Fitting a minibinder to a cysteine methyltransferase

A tryptophan, flanked by glycines in a loop, is the most distinctive residue at this site on the cysteine methyltransferase of Lichenicoccus roseus. Elsewhere the site offers short strands, helices and several arginines. Our 91-residue minibinder faces it mainly with beta strands. Every structure and outcome here is computed, and none is measured.

Target: MRFLPQLSLHGPFGSLTVSEEDEGLVALDWGWGGDQQQTDLLRRAREQLHAYFDRELREFDLPLAPQGSAFQRAAWRAFGSVAFGSTCTCLELGSRCGIDPRALGRARSLNPLPILIPSHRLVGPRRPRAFIPEGTADTARFLIDLERNP

Starting binder: MKEELEIRERLEKKAEEFMRELEKEFNGEVVIEDIDYDPDSISYFFKLINKETGEIRFVRLTVFIDEKGKISATIRILGDGDITFQRVRLE

Mutations always refer to the binder. Each design is built on, and compared with, the working design, meaning the best one so far.

1. Would D38R make the binder better? Probably not; it looks far worse. Asp38, on the binder's first strand, forms a salt bridge with the target's Arg106. With arginine there, no reliable binding pose emerges, plausibly because an attraction has become a repulsion between like charges.

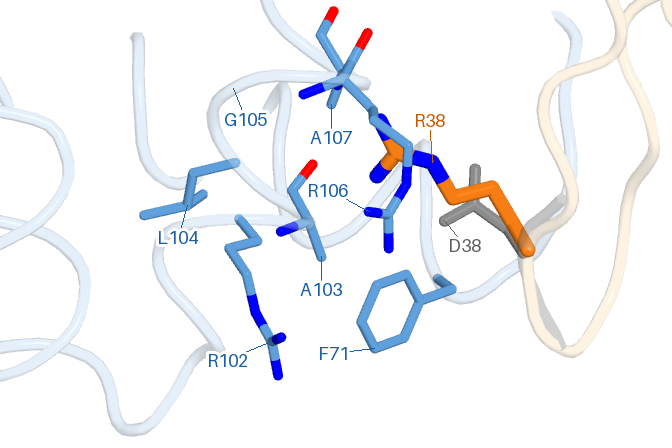
D38R overlaid on the earlier pose near the target's Arg106, with the old side chain gray, the new one orange and target residues blue. Throughout, dashed lines are the polar contacts of just the one model drawn; the discussion ignores those that don't recur across predictions.

2. Any binding penalty from F64L? Yes, a penalty is predicted. Phe64, on the binder's third strand, lies across the target's Gln67, Gly68 and Ser69, while leucine reaches only Gly68. The pose shifts, and the binder's Arg87 loses its salt bridge to the target's Glu21. A broad ring seems to cover this loop better than a branched side chain.

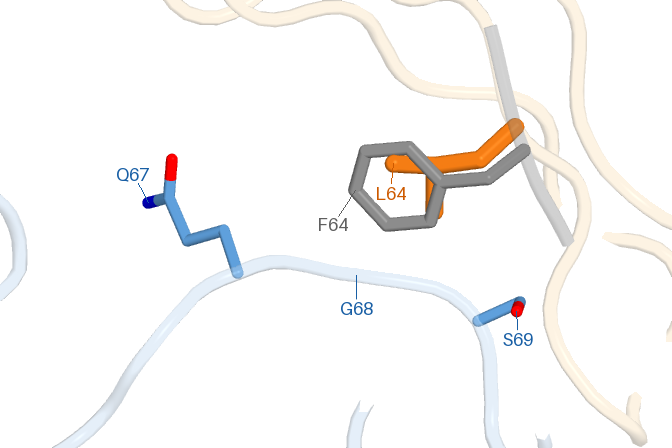
F64L beside the target's Gln67, Gly68 and Ser69.

3. Does D38H weaken or strengthen the association? It weakens it greatly in the prediction. Histidine packs against the target's Arg106 and Leu110, but the salt bridge is gone, as is the hydrogen bond from the binder's Ser41 to the target's Gln72. Both replacements for Asp38 remove its negative charge, which suggests that packing alone cannot stand in for it.

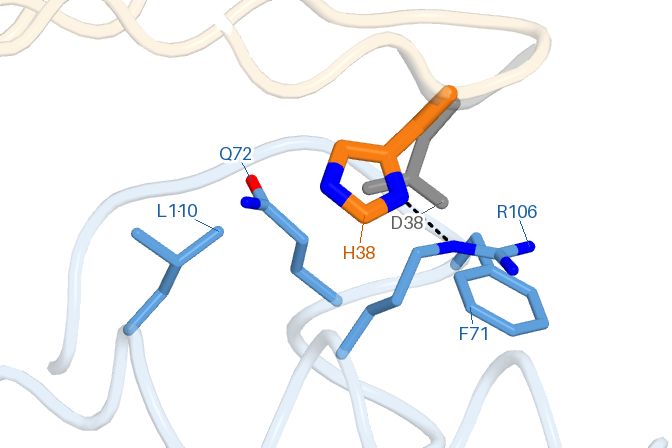
D38H with the target's Gln72, Arg106 and Leu110.

4. Does E33K/D34E/D36A reduce how well the binder holds on? Yes, the modelled hold is reduced. On the binder's first strand, Lys33 gains a contact with the target's Phe131, and Glu34 keeps the aspartate's salt bridges to the target's Arg127 and Arg129. Ala36 gives up its own bridges to those arginines and its packing on the target's Arg106. That loss is a natural suspect, though the mutations are not tested separately.

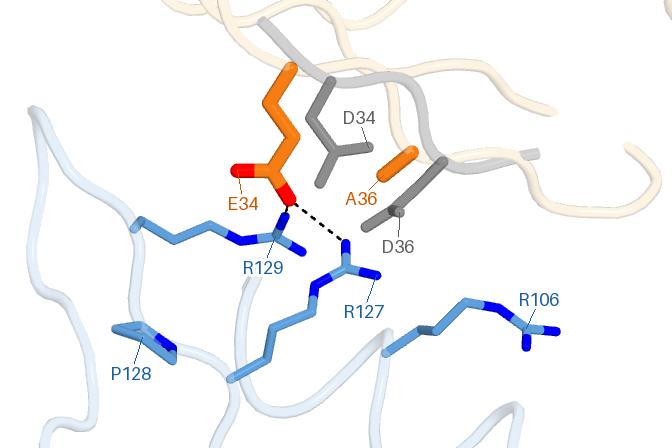
D34E/D36A near the target's Arg106, Arg127 and Arg129.

5. What is the expected outcome of I83R? Binding is likely impaired. Ile83, on the binder's fifth strand, rests against the target's Asp29, Trp30 and Gly31. Arginine hydrogen-bonds to the Trp30 backbone but keeps only the Gly31 packing, and forms no salt bridge with Asp29. A compact nonpolar side chain may simply fit this surface better.

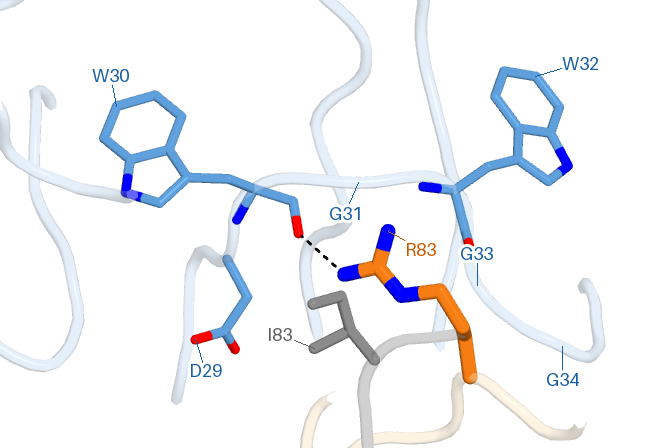
I83R along the target's stretch from Asp29 to Gly34.

6. How does Y37H/F45L/E67W affect binding? Very unfavourably, by prediction. Beforehand, the binder's Tyr37 and Glu67 only graze the target, while Phe45, on its second strand, packs against the target's Leu110, Arg129, Phe131 and Ile132. The variant has no dependable pose. Shrinking that ring could be costly, but any of these mutations might contribute.

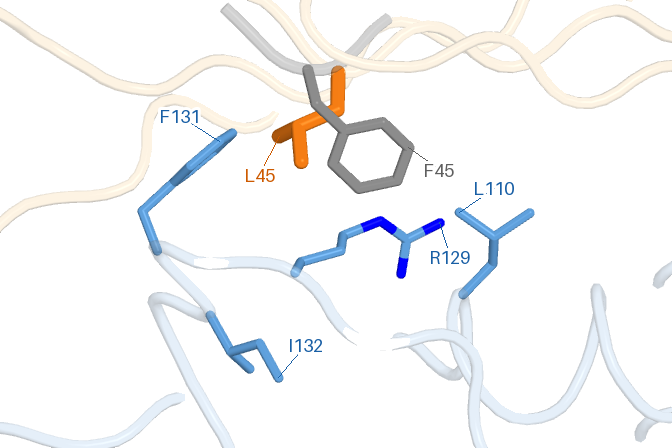
F45L among the target's Leu110, Arg129, Phe131 and Ile132.

7. Would D34Y make the binder better? Probably not; it looks worse. The binder's Asp34 pairs with the target's Arg127 and Arg129, whereas tyrosine merely brushes Arg127 and Ala130. The ring apparently offers too little to make up for the lost charge.

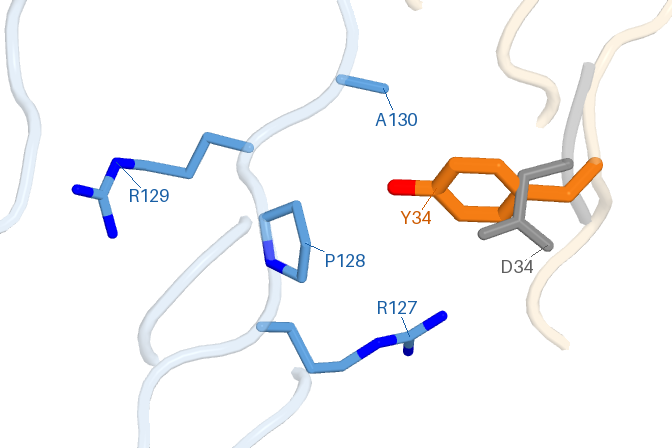
D34Y near the target's Arg127, Arg129 and Ala130.

8. Any binding penalty from L78Y? None; the prediction is a bonus. Leu78, on the binder's fourth strand, has no lasting contact with the target. Tyrosine hydrogen-bonds to the target's Asp29 and packs on its Pro133, so the longer reach and hydroxyl probably put an idle position to use. L78Y joins the working design.

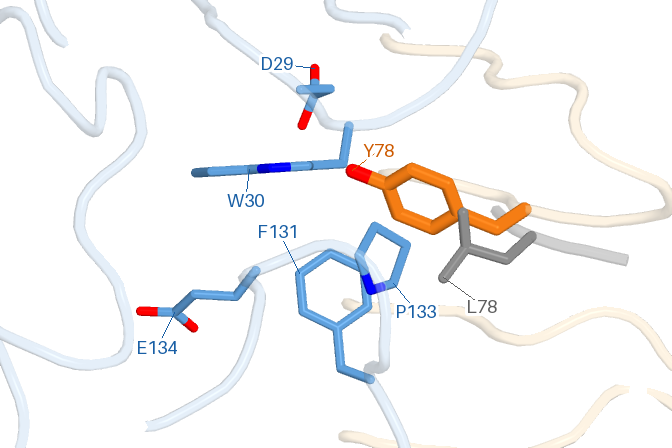
L78Y with the target's Asp29 and Pro133.

9. Does R87H weaken or strengthen the association? It is predicted to strengthen it. On the binder's fifth strand, histidine trades arginine's salt bridge with the target's Glu21 for a hydrogen bond and packing, while still resting on the target's Gln67. The binder's Ile83 also gains a backbone-to-backbone hydrogen bond with the target's Trp32. The shorter side chain may let this strand settle more comfortably. R87H is carried forward.

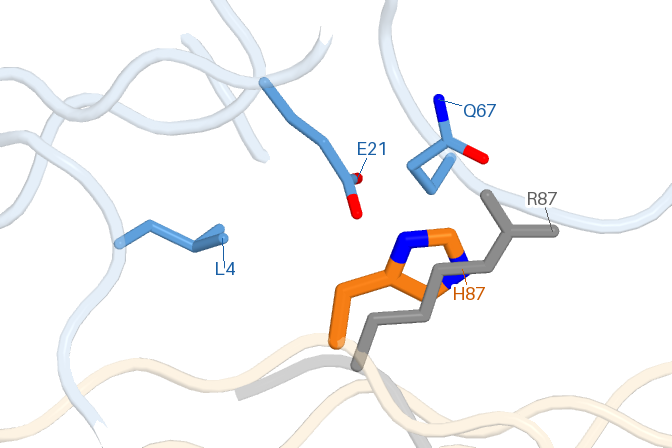
R87H beside the target's Glu21 and Gln67.

10. Does I83E loosen the binder's hold? Yes, the computed hold is much reduced. Isoleucine packs on the target's Asp29 and Gly31 and shares a backbone hydrogen bond with its Trp32; glutamate scarcely meets Trp32. The pose moves, and the binder's Phe85 comes away from the target's Leu4 and Val26. Either charge now looks unsuitable at position 83, and repulsion from Asp29 may add to the cost here.

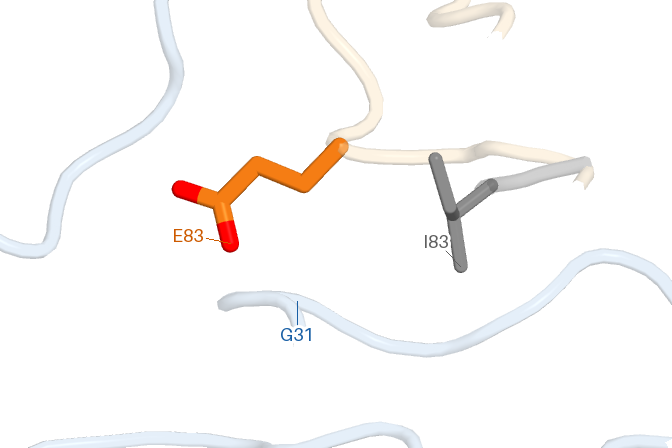
I83E near the target's Gly31, with the earlier binder overlaid on the new pose.

11. What should we expect from D40H/F64Y/D82L? Binding is likely improved. In a binder loop, His40 packs on the target's Phe71, where aspartate only skimmed the target's Ser69. Tyr64 keeps the ring's coverage of the target's Gln67 to Ser69 and adds a hydrogen bond to Gln67. On the fifth strand, Leu82 turns a faint contact into packing on the target's Trp32 and Gly34. Each could help, so the credit is shared, and all enter the working design.

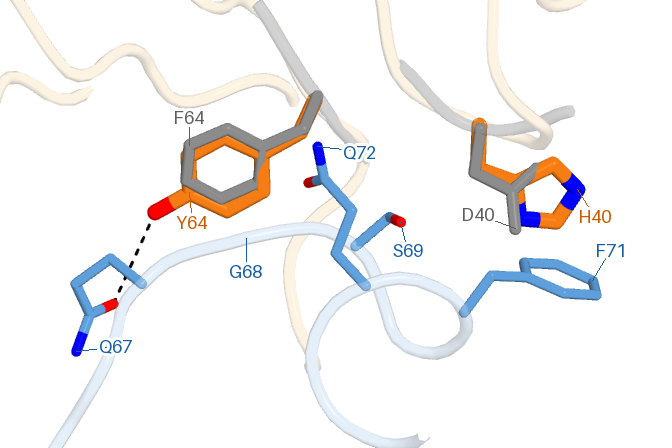
F64Y/D40H with the target's Gln67, Gly68, Ser69 and Phe71.

12. What effect does T84S have on binding? A neutral one, as modelled. Thr84, on the binder's fifth strand, packs on the target's Phe3, and serine, a methyl group smaller, lets that contact lapse. It seems to contribute little, and the working design keeps threonine.

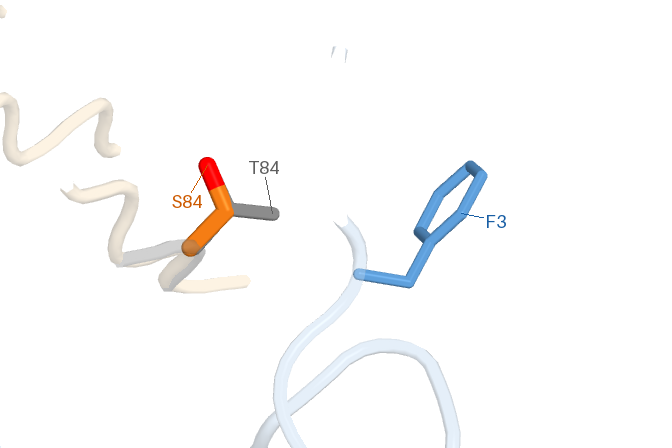
T84S beside the target's Phe3.

13. Would R60G make the binder better? Probably not; it looks far worse. From the binder's third strand, Arg60 hydrogen-bonds to the backbone of the target's Ser109, packs on its Leu110 and forms a salt bridge with its Glu134. Glycine does none of this, and its flexibility may also unsettle the strand. Farther off, the binder's Leu82 loses the target's Trp32 and Gly34.

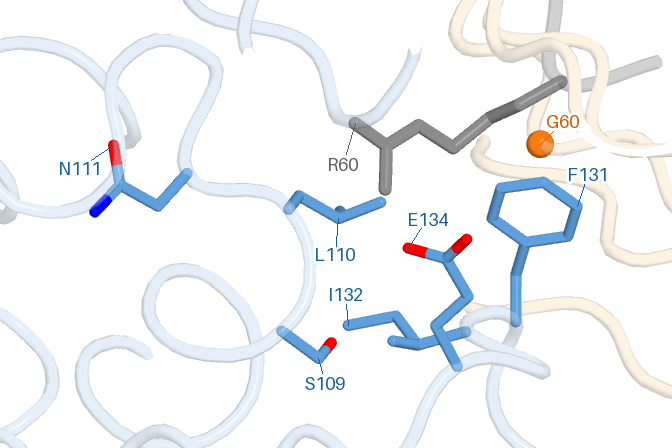
R60G with the target's Ser109, Leu110 and Glu134.

14. Any binding penalty from F85Y? None is predicted, and no bonus either. Either ring on the binder's fifth strand packs against the target's Leu4, Val26 and Ala27, so the hydroxyl appears to be tolerated. The salt bridge from the binder's Arg60 to the target's Glu134 drops out, hinting that it is not Arg60's main contribution. Phe85 stays.

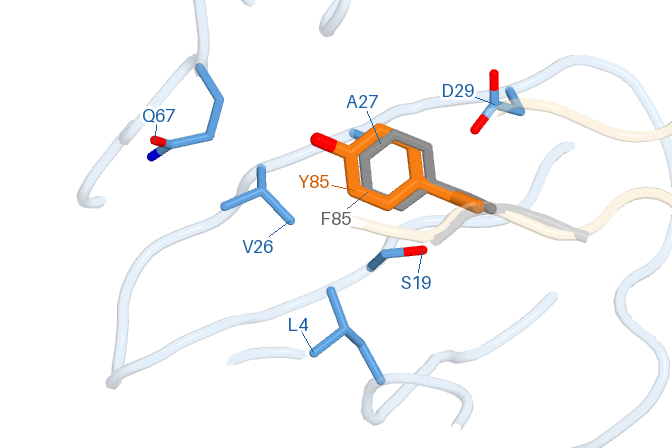
F85Y against the target's Leu4, Val26 and Ala27.

15. Does F58H weaken or strengthen the association? Neither, in the prediction. Phe58, on the binder's third strand, touches the target's Phe131 and Ile132, and histidine keeps only Phe131. A smaller, more polar ring seems sufficient, but the working design is unchanged.

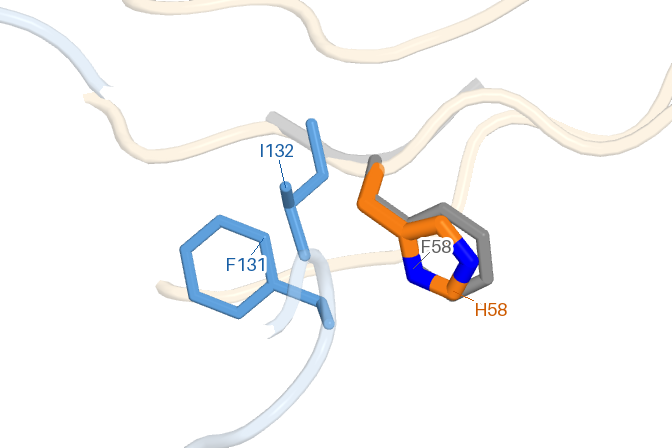
F58H beside the target's Phe131 and Ile132.

16. Does V88I reduce the binder's grip? No, the grip is expected to stay about the same. Neither side chain at this fifth-strand position keeps contact with the target, which probably explains the indifference. Val88 remains.

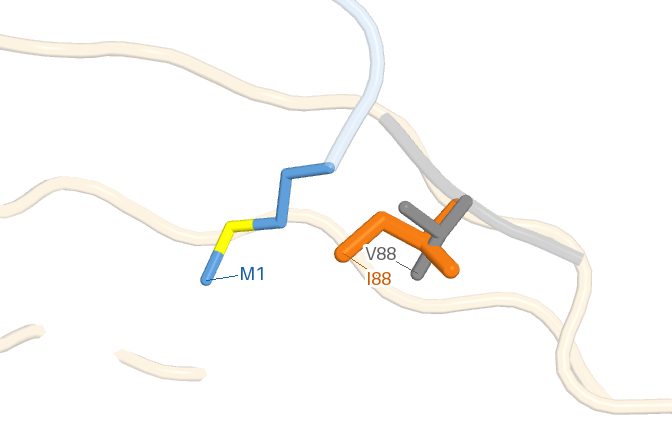
V88I and the target's Met1.

17. How is E67Y expected to compare with the working design? Binding is likely much impaired. The binder's loop residue Glu67 now packs against the target's Arg73 and forms a salt bridge with it, while tyrosine finds no stable partner. The binder's Leu82 and Ile83 also lose their packing on the target's Trp32. The charge pair may help position the whole binder, although the local contacts do not explain those distant losses.

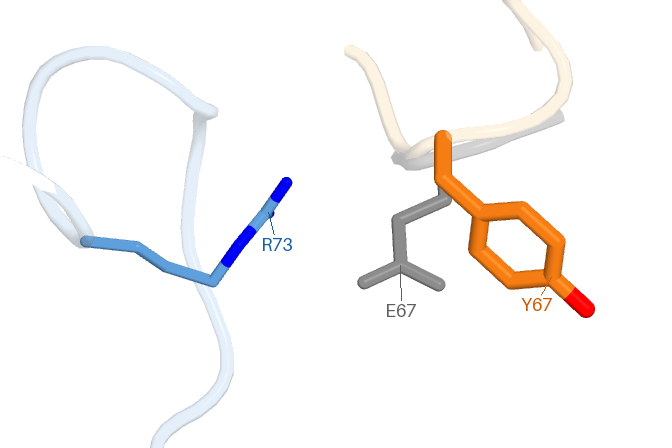
E67Y near the target's Arg73.

18. What does P39N/Y64H/I83L do to binding? Predicted binding suffers badly. The binder's Asn39 still packs on the target's Phe71, but lacks the backbone hydrogen bond that Pro39 made to the target's Ser69. His64 exchanges its contacts with the target's Gln67 for a hydrogen bond to the Gly68 backbone. Leu83 keeps the target's Asp29 but loses Gly31 and Trp32. With losses at every mutated position, no single one can be blamed.

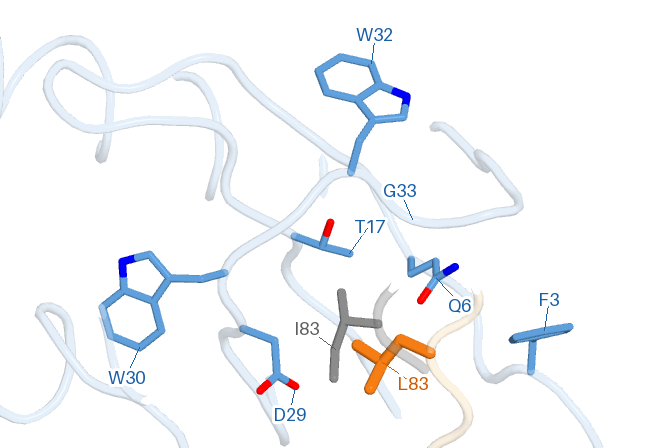
I83L near the target's Asp29, Trp30 and Trp32.

The best design overall is design 11, which carries D40H/F64Y/L78Y/D82L/R87H. It is predicted to bind far better than the starting binder, with a confidently modelled interface.

Final binder: MKEELEIRERLEKKAEEFMRELEKEFNGEVVIEDIDYDPHSISYFFKLINKETGEIRFVRLTVYIDEKGKISATIRIYGDGLITFQHVRLE

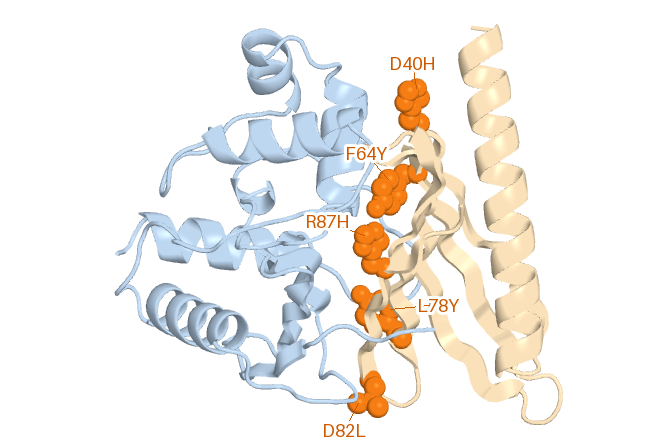
The final complex, with the target pale blue, the binder pale orange and side chains that differ from the start as orange spheres.

So what does this target want? The predictions favor acidic binder residues opposite its arginines: Asp38 at Arg106, Asp34 and probably Asp36 at Arg127 and Arg129, and Glu67 at Arg73. They also favor keeping the binder's Arg60, which reaches the target's Ser109 backbone and Leu110.

Around those polar anchors, they favor rings. The binder's position 64 suits phenylalanine or tyrosine over the target's Gln67 to Ser69, and position 87 suits histidine at the target's Glu21. Tyrosine is preferred at 78, where in the final model it packs on the target's Ile132. The binder's Ile83, probably helped by Leu82, supplies nonpolar packing at the target's Trp32 loop. Phe45 and His40 on the binder look worth keeping, though neither is tested alone, while positions 58, 84, 85 and 88 tolerate the modest changes tried.

The predictions argue against removing or reversing the acidic charges, stripping away the side chain at 60, putting leucine at 64, or placing either charge at 83.